The target was a bacterial DUF3102 domain-containing protein, represented by a sequence that may cover only one domain. Its binding site comprised a helical surface of aromatic, aliphatic and basic side chains, together with an adjoining loop.

Target sequence: MTTDEKVELGQKIAGQLEKVNLSEWSRWCSYATKHGLEKAIKFAQVMEGSVSLRKGPKESYKKIFQMLEWSGEELKRLQPDELAEVLGYARQAIVAKEPRGGD

Starting minibinder, 81 residues: SNREIVEAIVSLLEKNPGRAEEVLKTLLEFAGATERQKEEVEIMFESSNDDREVAELLQRSASESPVMLEDLKKALKELSQ

Structure prediction before any mutation:
Amino acid sequence: MTTDEKVELGQKIAGQLEKVNLSEWSRWCSYATKHGLEKAIKFAQVMEGSVSLRKGPKESYKKIFQMLEWSGEELKRLQPDELAEVLGYARQAIVAKEPRGGD
Amino acid sequence: SNREIVEAIVSLLEKNPGRAEEVLKTLLEFAGATERQKEEVEIMFESSNDDREVAELLQRSASESPVMLEDLKKALKELSQ
Repeated sequence: MTTDEKVELGQKIAGQLEKVNLSEWSRWCSYATKHGLEKAIKFAQVMEGSVSLRKGPKESYKKIFQMLEWSGEELKRLQPDELAEVLGYARQAIVAKEPRGGD
Repeated sequence: SNREIVEAIVSLLEKNPGRAEEVLKTLLEFAGATERQKEEVEIMFESSNDDREVAELLQRSASESPVMLEDLKKALKELSQ
């Protein structure tokens, strides 16, 4: 993929992650780059269904798992280094969309 | 108390830094954790840089079952010696 295509995919992913907690997104992304996407999908599925997690983190994994339902096949086609880049661009796009001043 | 359980788990993991995953798996086995509970705790261990996050999840999981909570306390006492 070209750099522009990776940025566009990252922006698409960020659009599917409205109001996701940035810390939980970063944790999931680190897990995905370290252990691979297939394990990271399992991570989101397991944590979204956890009875022991607090509600806040659990909602974030619900949003991540939903994003994976929409875009997971597209992400699976990426090489590991491409996946890391796309997830990084998604993080940047999430940060750019966060409201400032309590909006 | 819940705080004491969390601190005991943290202490056990930090006293075994080259073997923390092995020790955690042994602790889960001795506590009688279900396969689902093992998955949750092990995923947290693999994804966290903070032993306290792992310990808090394990303590909360064990608190779902009085039997597991007692087995966890016993395992912590035995493994910390």

The target's helices presented Arg27, Tyr31, His35, Lys42, Phe43, Val46, Met47 and Gly49, and its loop contributed Ser50 through Arg54. The binder faced them with helices 3 and 4. Each variant was made from, and compared with, the best design so far, called the incumbent. All structures, and every gain, loss or lack of change described here, were estimated by computation rather than measured.

## Round 1: Position 48

The binder substitution Ser48→Trp was expected to reduce affinity. This loop serine had only grazed target Arg27, and with tryptophan the binder could not be placed reliably. The bulky indole may have been hard to accommodate at the edge of the interface.

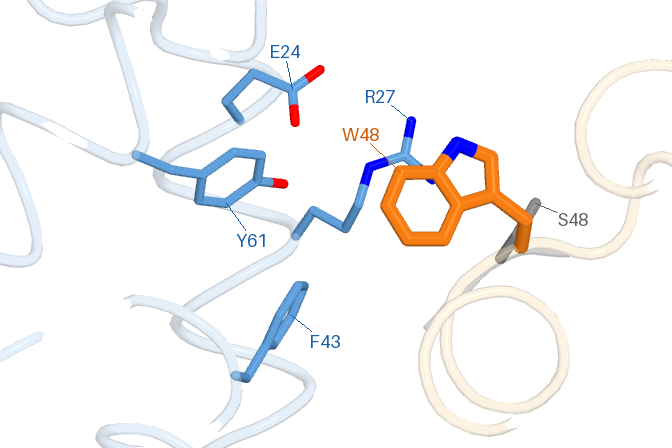
Ser48→Trp near target Arg27 and Phe43, with the old side chain in gray, the new one in orange and target residues in blue. In every panel, a dashed line is a polar contact in that particular model; a bond that most other predictions lack is treated as absent in the text.

## Round 2: Position 46

Glu46→Ala, in helix 3, was inferior by the score. The glutamate had lain against target Tyr31 and hydrogen-bonded to it. Alanine has neither the reach nor the acceptor atoms for that role, which may explain why no dependable complex emerged.

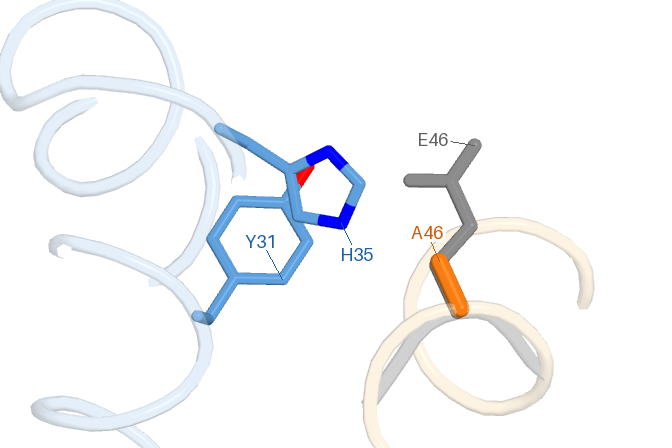
Glu46→Ala with target Tyr31 and His35.

## Round 3: Position 43

Ile43→Lys was expected to hurt binding. From helix 3, isoleucine had nestled against target Phe43, Val46 and Met47, whereas the variant's placement was uncertain. Burying a charge in this hydrophobic patch would probably have carried a desolvation penalty.

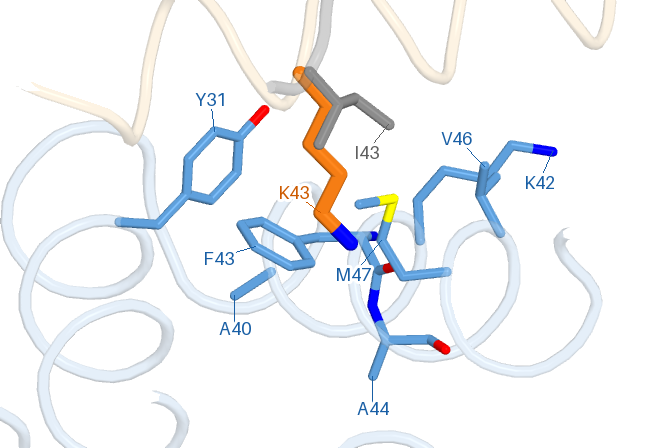
Ile43→Lys, superimposed on the earlier design's pose, with target Phe43, Val46 and Met47.

## Round 4: Position 36

With Arg36→Asn in helix 3, the design was inferior by the score. Arginine had hydrogen-bonded to the target backbone at Val46 and Gly49. The variant had no well-defined binding mode, perhaps because asparagine was too short to reach that backbone.

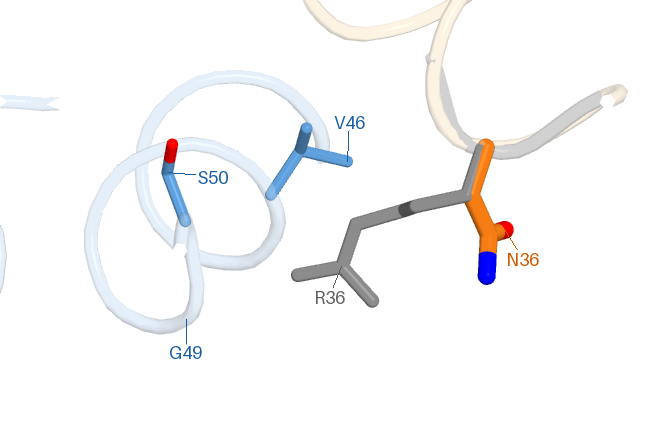
Arg36→Asn, superimposed on the earlier design's pose, with target Val46, Gly49 and Ser50.

## Round 5: Position 39

Glu39→Asp was expected to enhance affinity greatly, and the variant became the incumbent. This helix 3 position kept its salt bridge to target Lys42 and now also rested against target Val46, while binder Arg36 gained packing against target Gly49. Removing one methylene group apparently allowed a closer fit without sacrificing the charge pair.

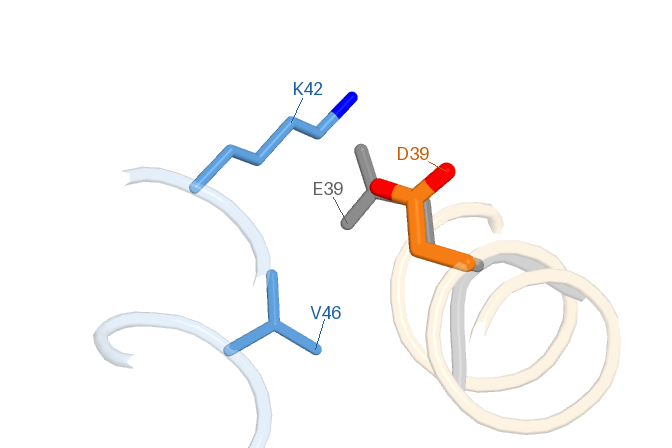
Glu39→Asp with target Lys42 and Val46.

## Round 6: Positions 64 and 71

Together, Glu64→Gln and Asp71→Arg were superior by the score, and both were carried forward. In helix 4, Glu64 had merely brushed target Val51. Gln64 packed against that valine and hydrogen-bonded to its backbone and to target Ser52, although binder Arg36 lost its bond to target Gly49.

An amide can donate hydrogen bonds as a carboxylate cannot, which plausibly suited the loop. Position 71, in helix 5, had no lasting target contact before or after, but the two contributions were not separated.

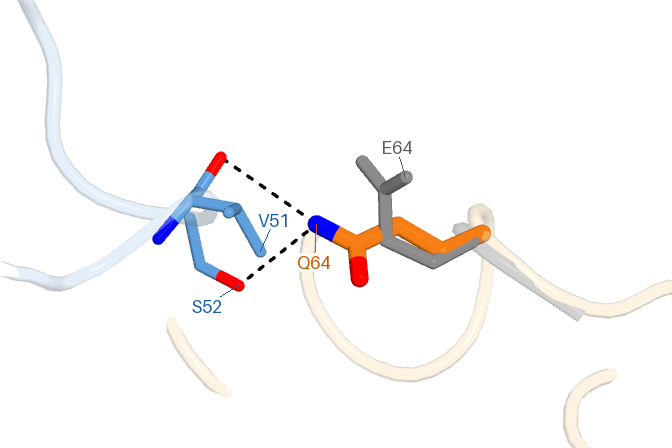
Glu64→Gln with target Val51 and Ser52.

## Round 7: Positions 61 and 64

Ser61→Tyr with Gln64→Leu was expected to reduce affinity sharply. Both original helix 4 residues had hydrogen-bonded to target Ser52, and Gln64 also to the backbone of target Val51. No trustworthy arrangement was found for the variant. Tyrosine's bulk, leucine's lack of polar groups, or both could have been responsible.

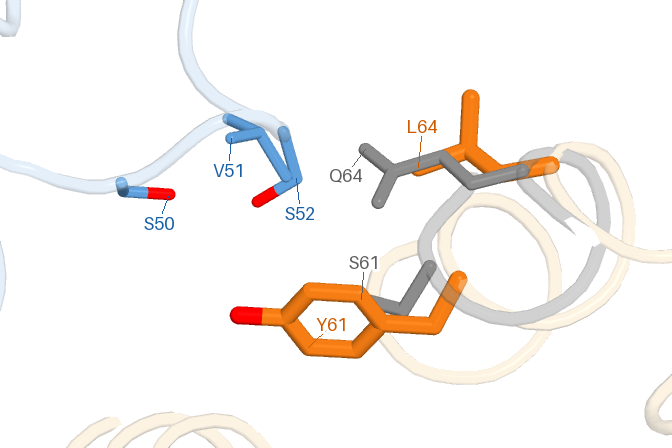
Ser61→Tyr and Gln64→Leu with target Ser50, Val51 and Ser52.

## Round 8: Position 53

Glu53→Ala was far inferior by the score. The helix 4 glutamate had formed a salt bridge with target Arg27, whereas alanine made no sustained contact. Losing this charge pair was the likeliest cause.

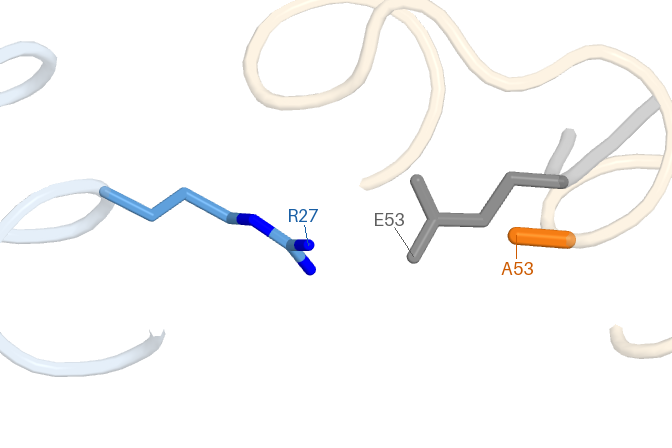
Glu53→Ala with target Arg27.

## Round 9: Position 57

Leu57→Pro was expected to hurt binding severely. Leucine had leaned on target Ser52, which proline scarcely reached. That serine also lost its hydrogen bond to binder Ser61 and gained one to binder Glu40. Because proline lacks a backbone amide hydrogen, it may also have distorted helix 4.

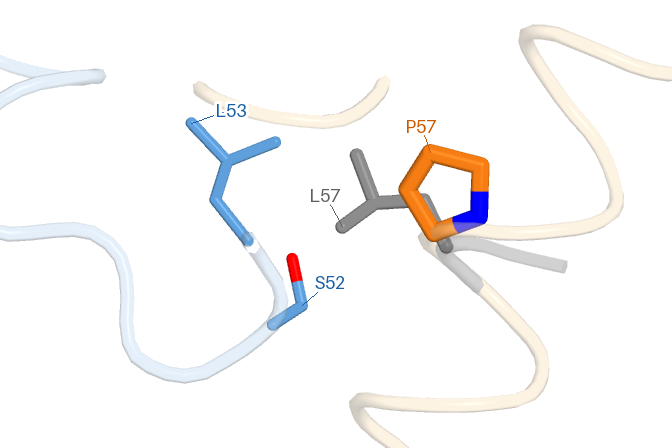
Leu57→Pro with target Ser52 and Leu53.

## Round 10: Position 46

By the score, Glu46→Ile was far inferior to the incumbent. It removed the carboxylate that had bonded to target Tyr31 and left the binding geometry unresolved. Taken with the alanine variant, this suggested that nonpolar side chains could not replace the hydrogen bond.

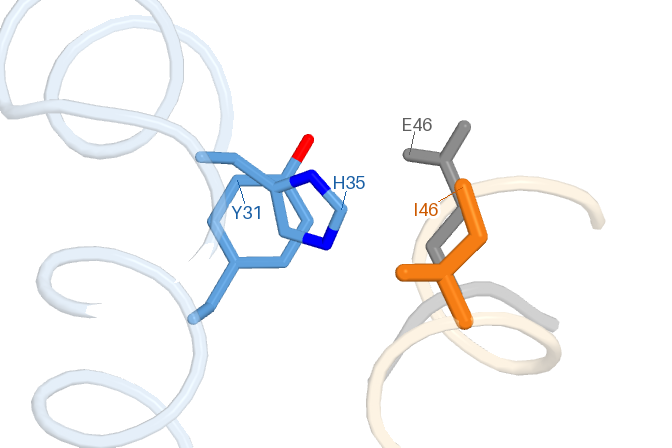
Glu46→Ile with target Tyr31 and His35.

## Round 11: Position 36

The truncation Arg36→Ala was expected to reduce affinity. Arginine had bonded to the backbone of target Val46 and lain against Gly49, and alanine did neither. As with asparagine, insufficient reach was a plausible cause. Binder Ser61 also lost its hydrogen bond to target Ser52.

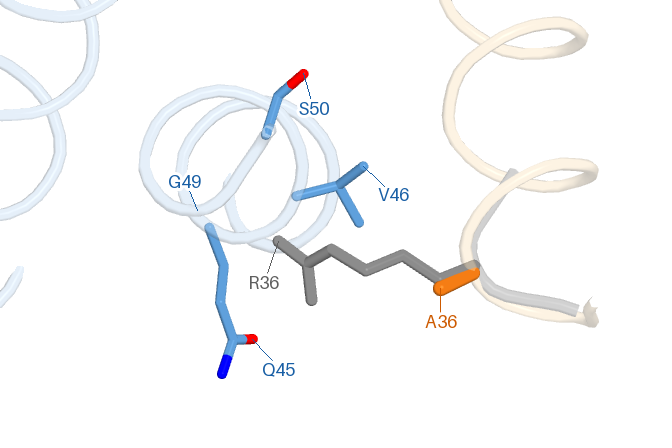
Arg36→Ala with target Gln45, Val46, Gly49 and Ser50.

## Round 12: Positions 36 and 40

Combining Arg36→Lys with Glu40→Ile was expected to hurt binding greatly. Arg36 had engaged target Val46 and Gly49, while Glu40, a helical turn away, had packed against target Val46 and Ser50 and hydrogen-bonded to the serine. The variant could not be positioned with confidence. Isoleucine could not have kept that bond, but neither substitution was tested alone.

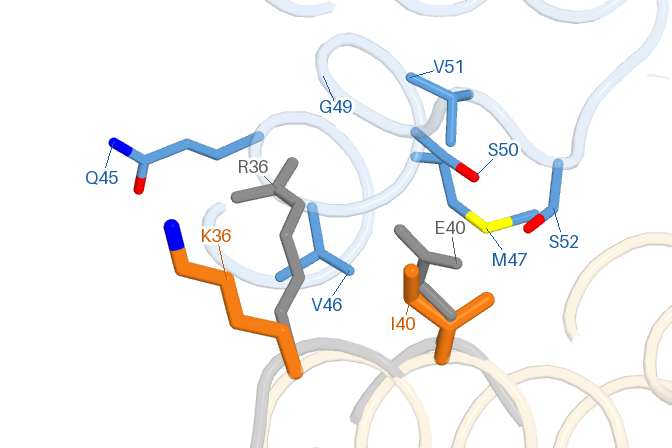
Arg36→Lys and Glu40→Ile with target Val46, Gly49 and Ser50.

## Round 13: Position 47

Ser47→Thr, in helix 3, was far inferior by the score. Threonine kept serine's packing against target Arg27, Tyr31 and Phe43, and added side-chain and backbone hydrogen bonds to Arg27. Binder Arg36 regained its bond to target Gly49. Meanwhile, binder Glu46 exchanged its bond to target Tyr31 for a salt bridge to Lys34 and a hydrogen bond to His35.

The extra methyl group may have disturbed the fit around Tyr31, but with so much gained, the contacts did not readily explain the result.

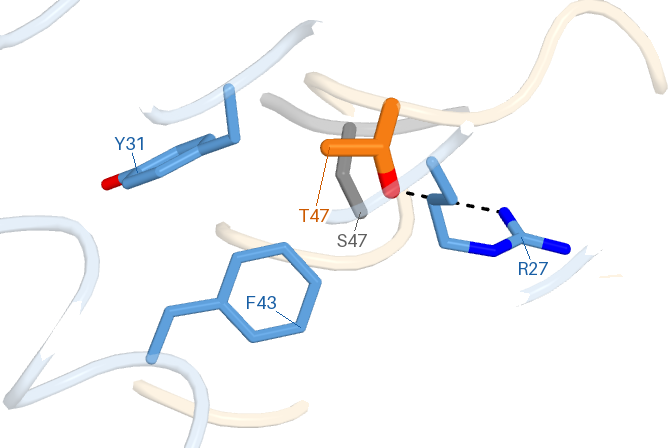
Ser47→Thr with target Arg27, Tyr31 and Phe43.

## Round 14: Positions 47 and 53

The pair Ser47→Leu and Glu53→His was expected to reduce affinity greatly. Both original residues had met target Arg27, the serine through packing and the glutamate through a salt bridge. The variant yielded no reliable complex. Crowding by leucine and loss of the negative charge were both possible causes.

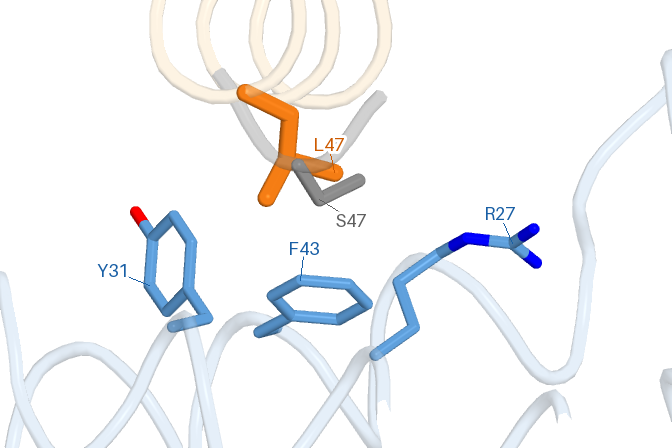
Ser47→Leu with target Arg27, Tyr31 and Phe43.

## Round 15: Position 36

Arg36→Gln was expected to help binding and was adopted into the incumbent. Glutamine retained the hydrogen bond to the backbone of target Val46 but gave up the packing against Gly49. Binder Asp39's packing against Val46, first seen in round 5, registered anew. Glutamine may have supplied the reach that asparagine and alanine lacked, without bringing arginine's charge to an already basic site.

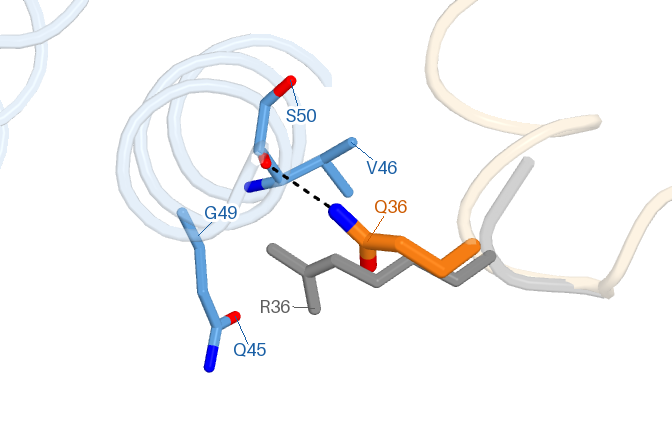
Arg36→Gln with target Gln45, Val46, Gly49 and Ser50.

## Round 16: Position 64

Gln64→Lys was expected to leave affinity essentially unchanged, so glutamine stayed. Lysine only skimmed target Val51 and Ser52, to which glutamine had hydrogen-bonded. The contacts did not account for the tie, which cautioned against crediting those bonds for the gain in round 6.

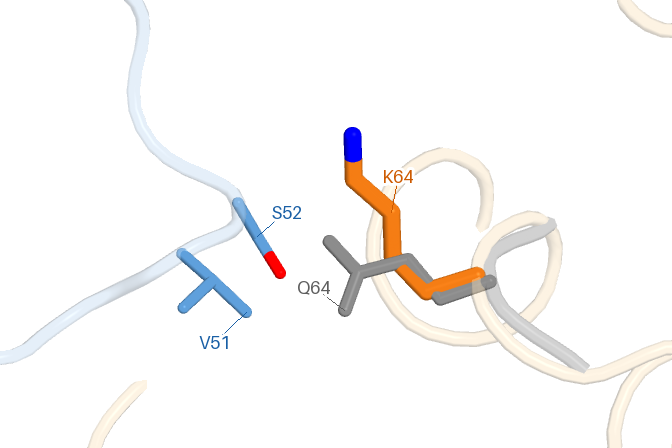
Gln64→Lys with target Val51 and Ser52.

## Round 17: Positions 47 and 57

A variant carrying Ser47→Thr and Leu57→Phe was far inferior by the score. Phenylalanine kept leucine's contact with target Ser52 and extended to Leu53. Threonine again added hydrogen bonds to target Arg27, and binder Glu46 again lost its bond to target Tyr31. Since threonine alone had fared similarly, the phenylalanine's own effect remained unknown.

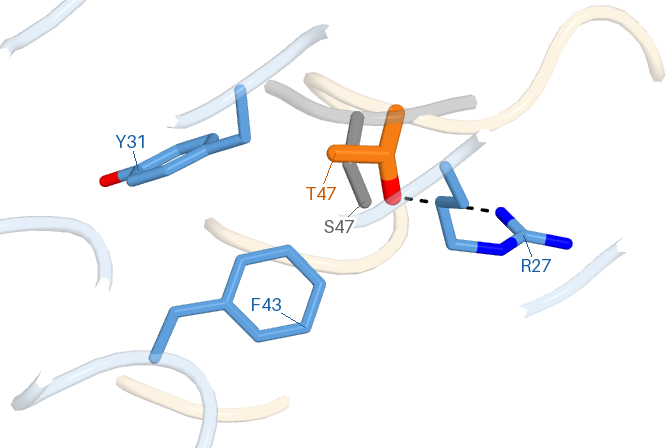
Ser47→Thr with target Arg27, Tyr31 and Phe43.

## Round 18: Positions 43 and 53

Ile43→Ser together with Glu53→Asp was expected to hurt binding severely. No convincing bound orientation emerged. Serine probably could not cover target Phe43, Val46 and Met47 as isoleucine had, and aspartate may have been too short to keep the salt bridge to target Arg27. Their effects could not be told apart.

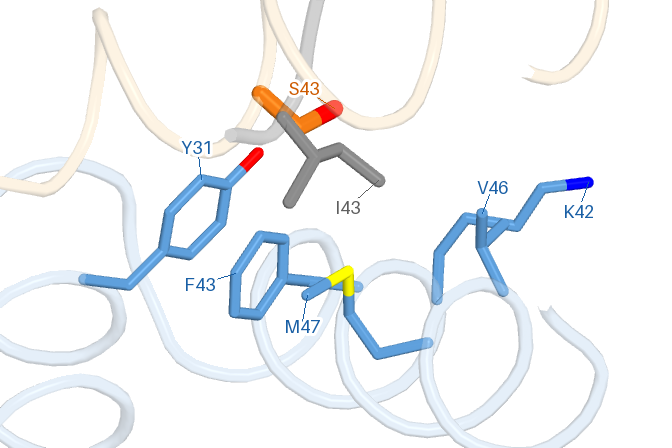
Ile43→Ser with target Phe43, Val46 and Met47.

## The resulting interface

The best design carried Arg36→Gln, Glu39→Asp, Glu64→Gln and Asp71→Arg. It was far superior to the start by the score, and its interface was predicted with confidence.

Final sequence: SNREIVEAIVSLLEKNPGRAEEVLKTLLEFAGATEQQKDEVEIMFESSNDDREVAELLQRSASQSPVMLERLKKALKELSQ

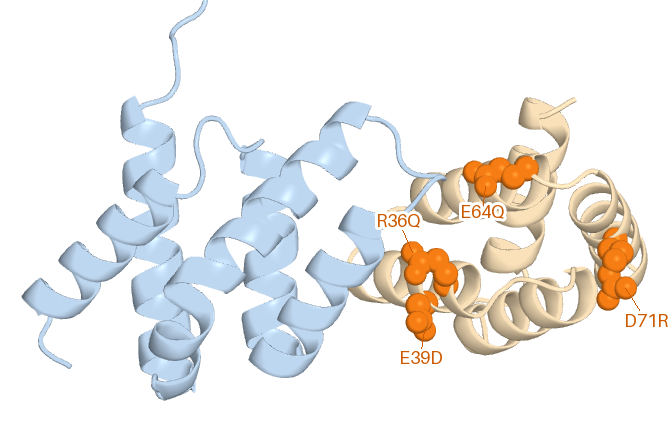
The whole final complex, with the target in pale blue, the binder in pale orange and side chains that differ from the start as orange spheres.

On binder helix 3, the predictions favored a hydrophobic center with polar surroundings. Ile43 covered target Phe43, Val46 and Met47, and binder Met44, which was never varied, also touched Met47. The preferred neighbors were glutamine at 36 to reach the target backbone, the shorter acid aspartate at 39 to pair with target Lys42, glutamate at 46 to bond to target Tyr31, and a small serine at 47. Binder Glu40 bonded to target Ser50, although it was never changed alone.

On helix 4, the predictions favored glutamate at 53, opposite target Arg27, and the helix-compatible leucine at 57, against target Ser52. Binder Ser61 and Gln64 supplied hydrogen bonds to the target loop, though lysine served about equally well at 64.

The predictions argued against a positive charge at 43, nonpolar residues at 46, short side chains at 36, added bulk at 47, tryptophan at 48, loss of the acid at 53 and proline at 57. Overall, they appeared to favor side chains matched to the site in length and polarity over those that simply made more contacts.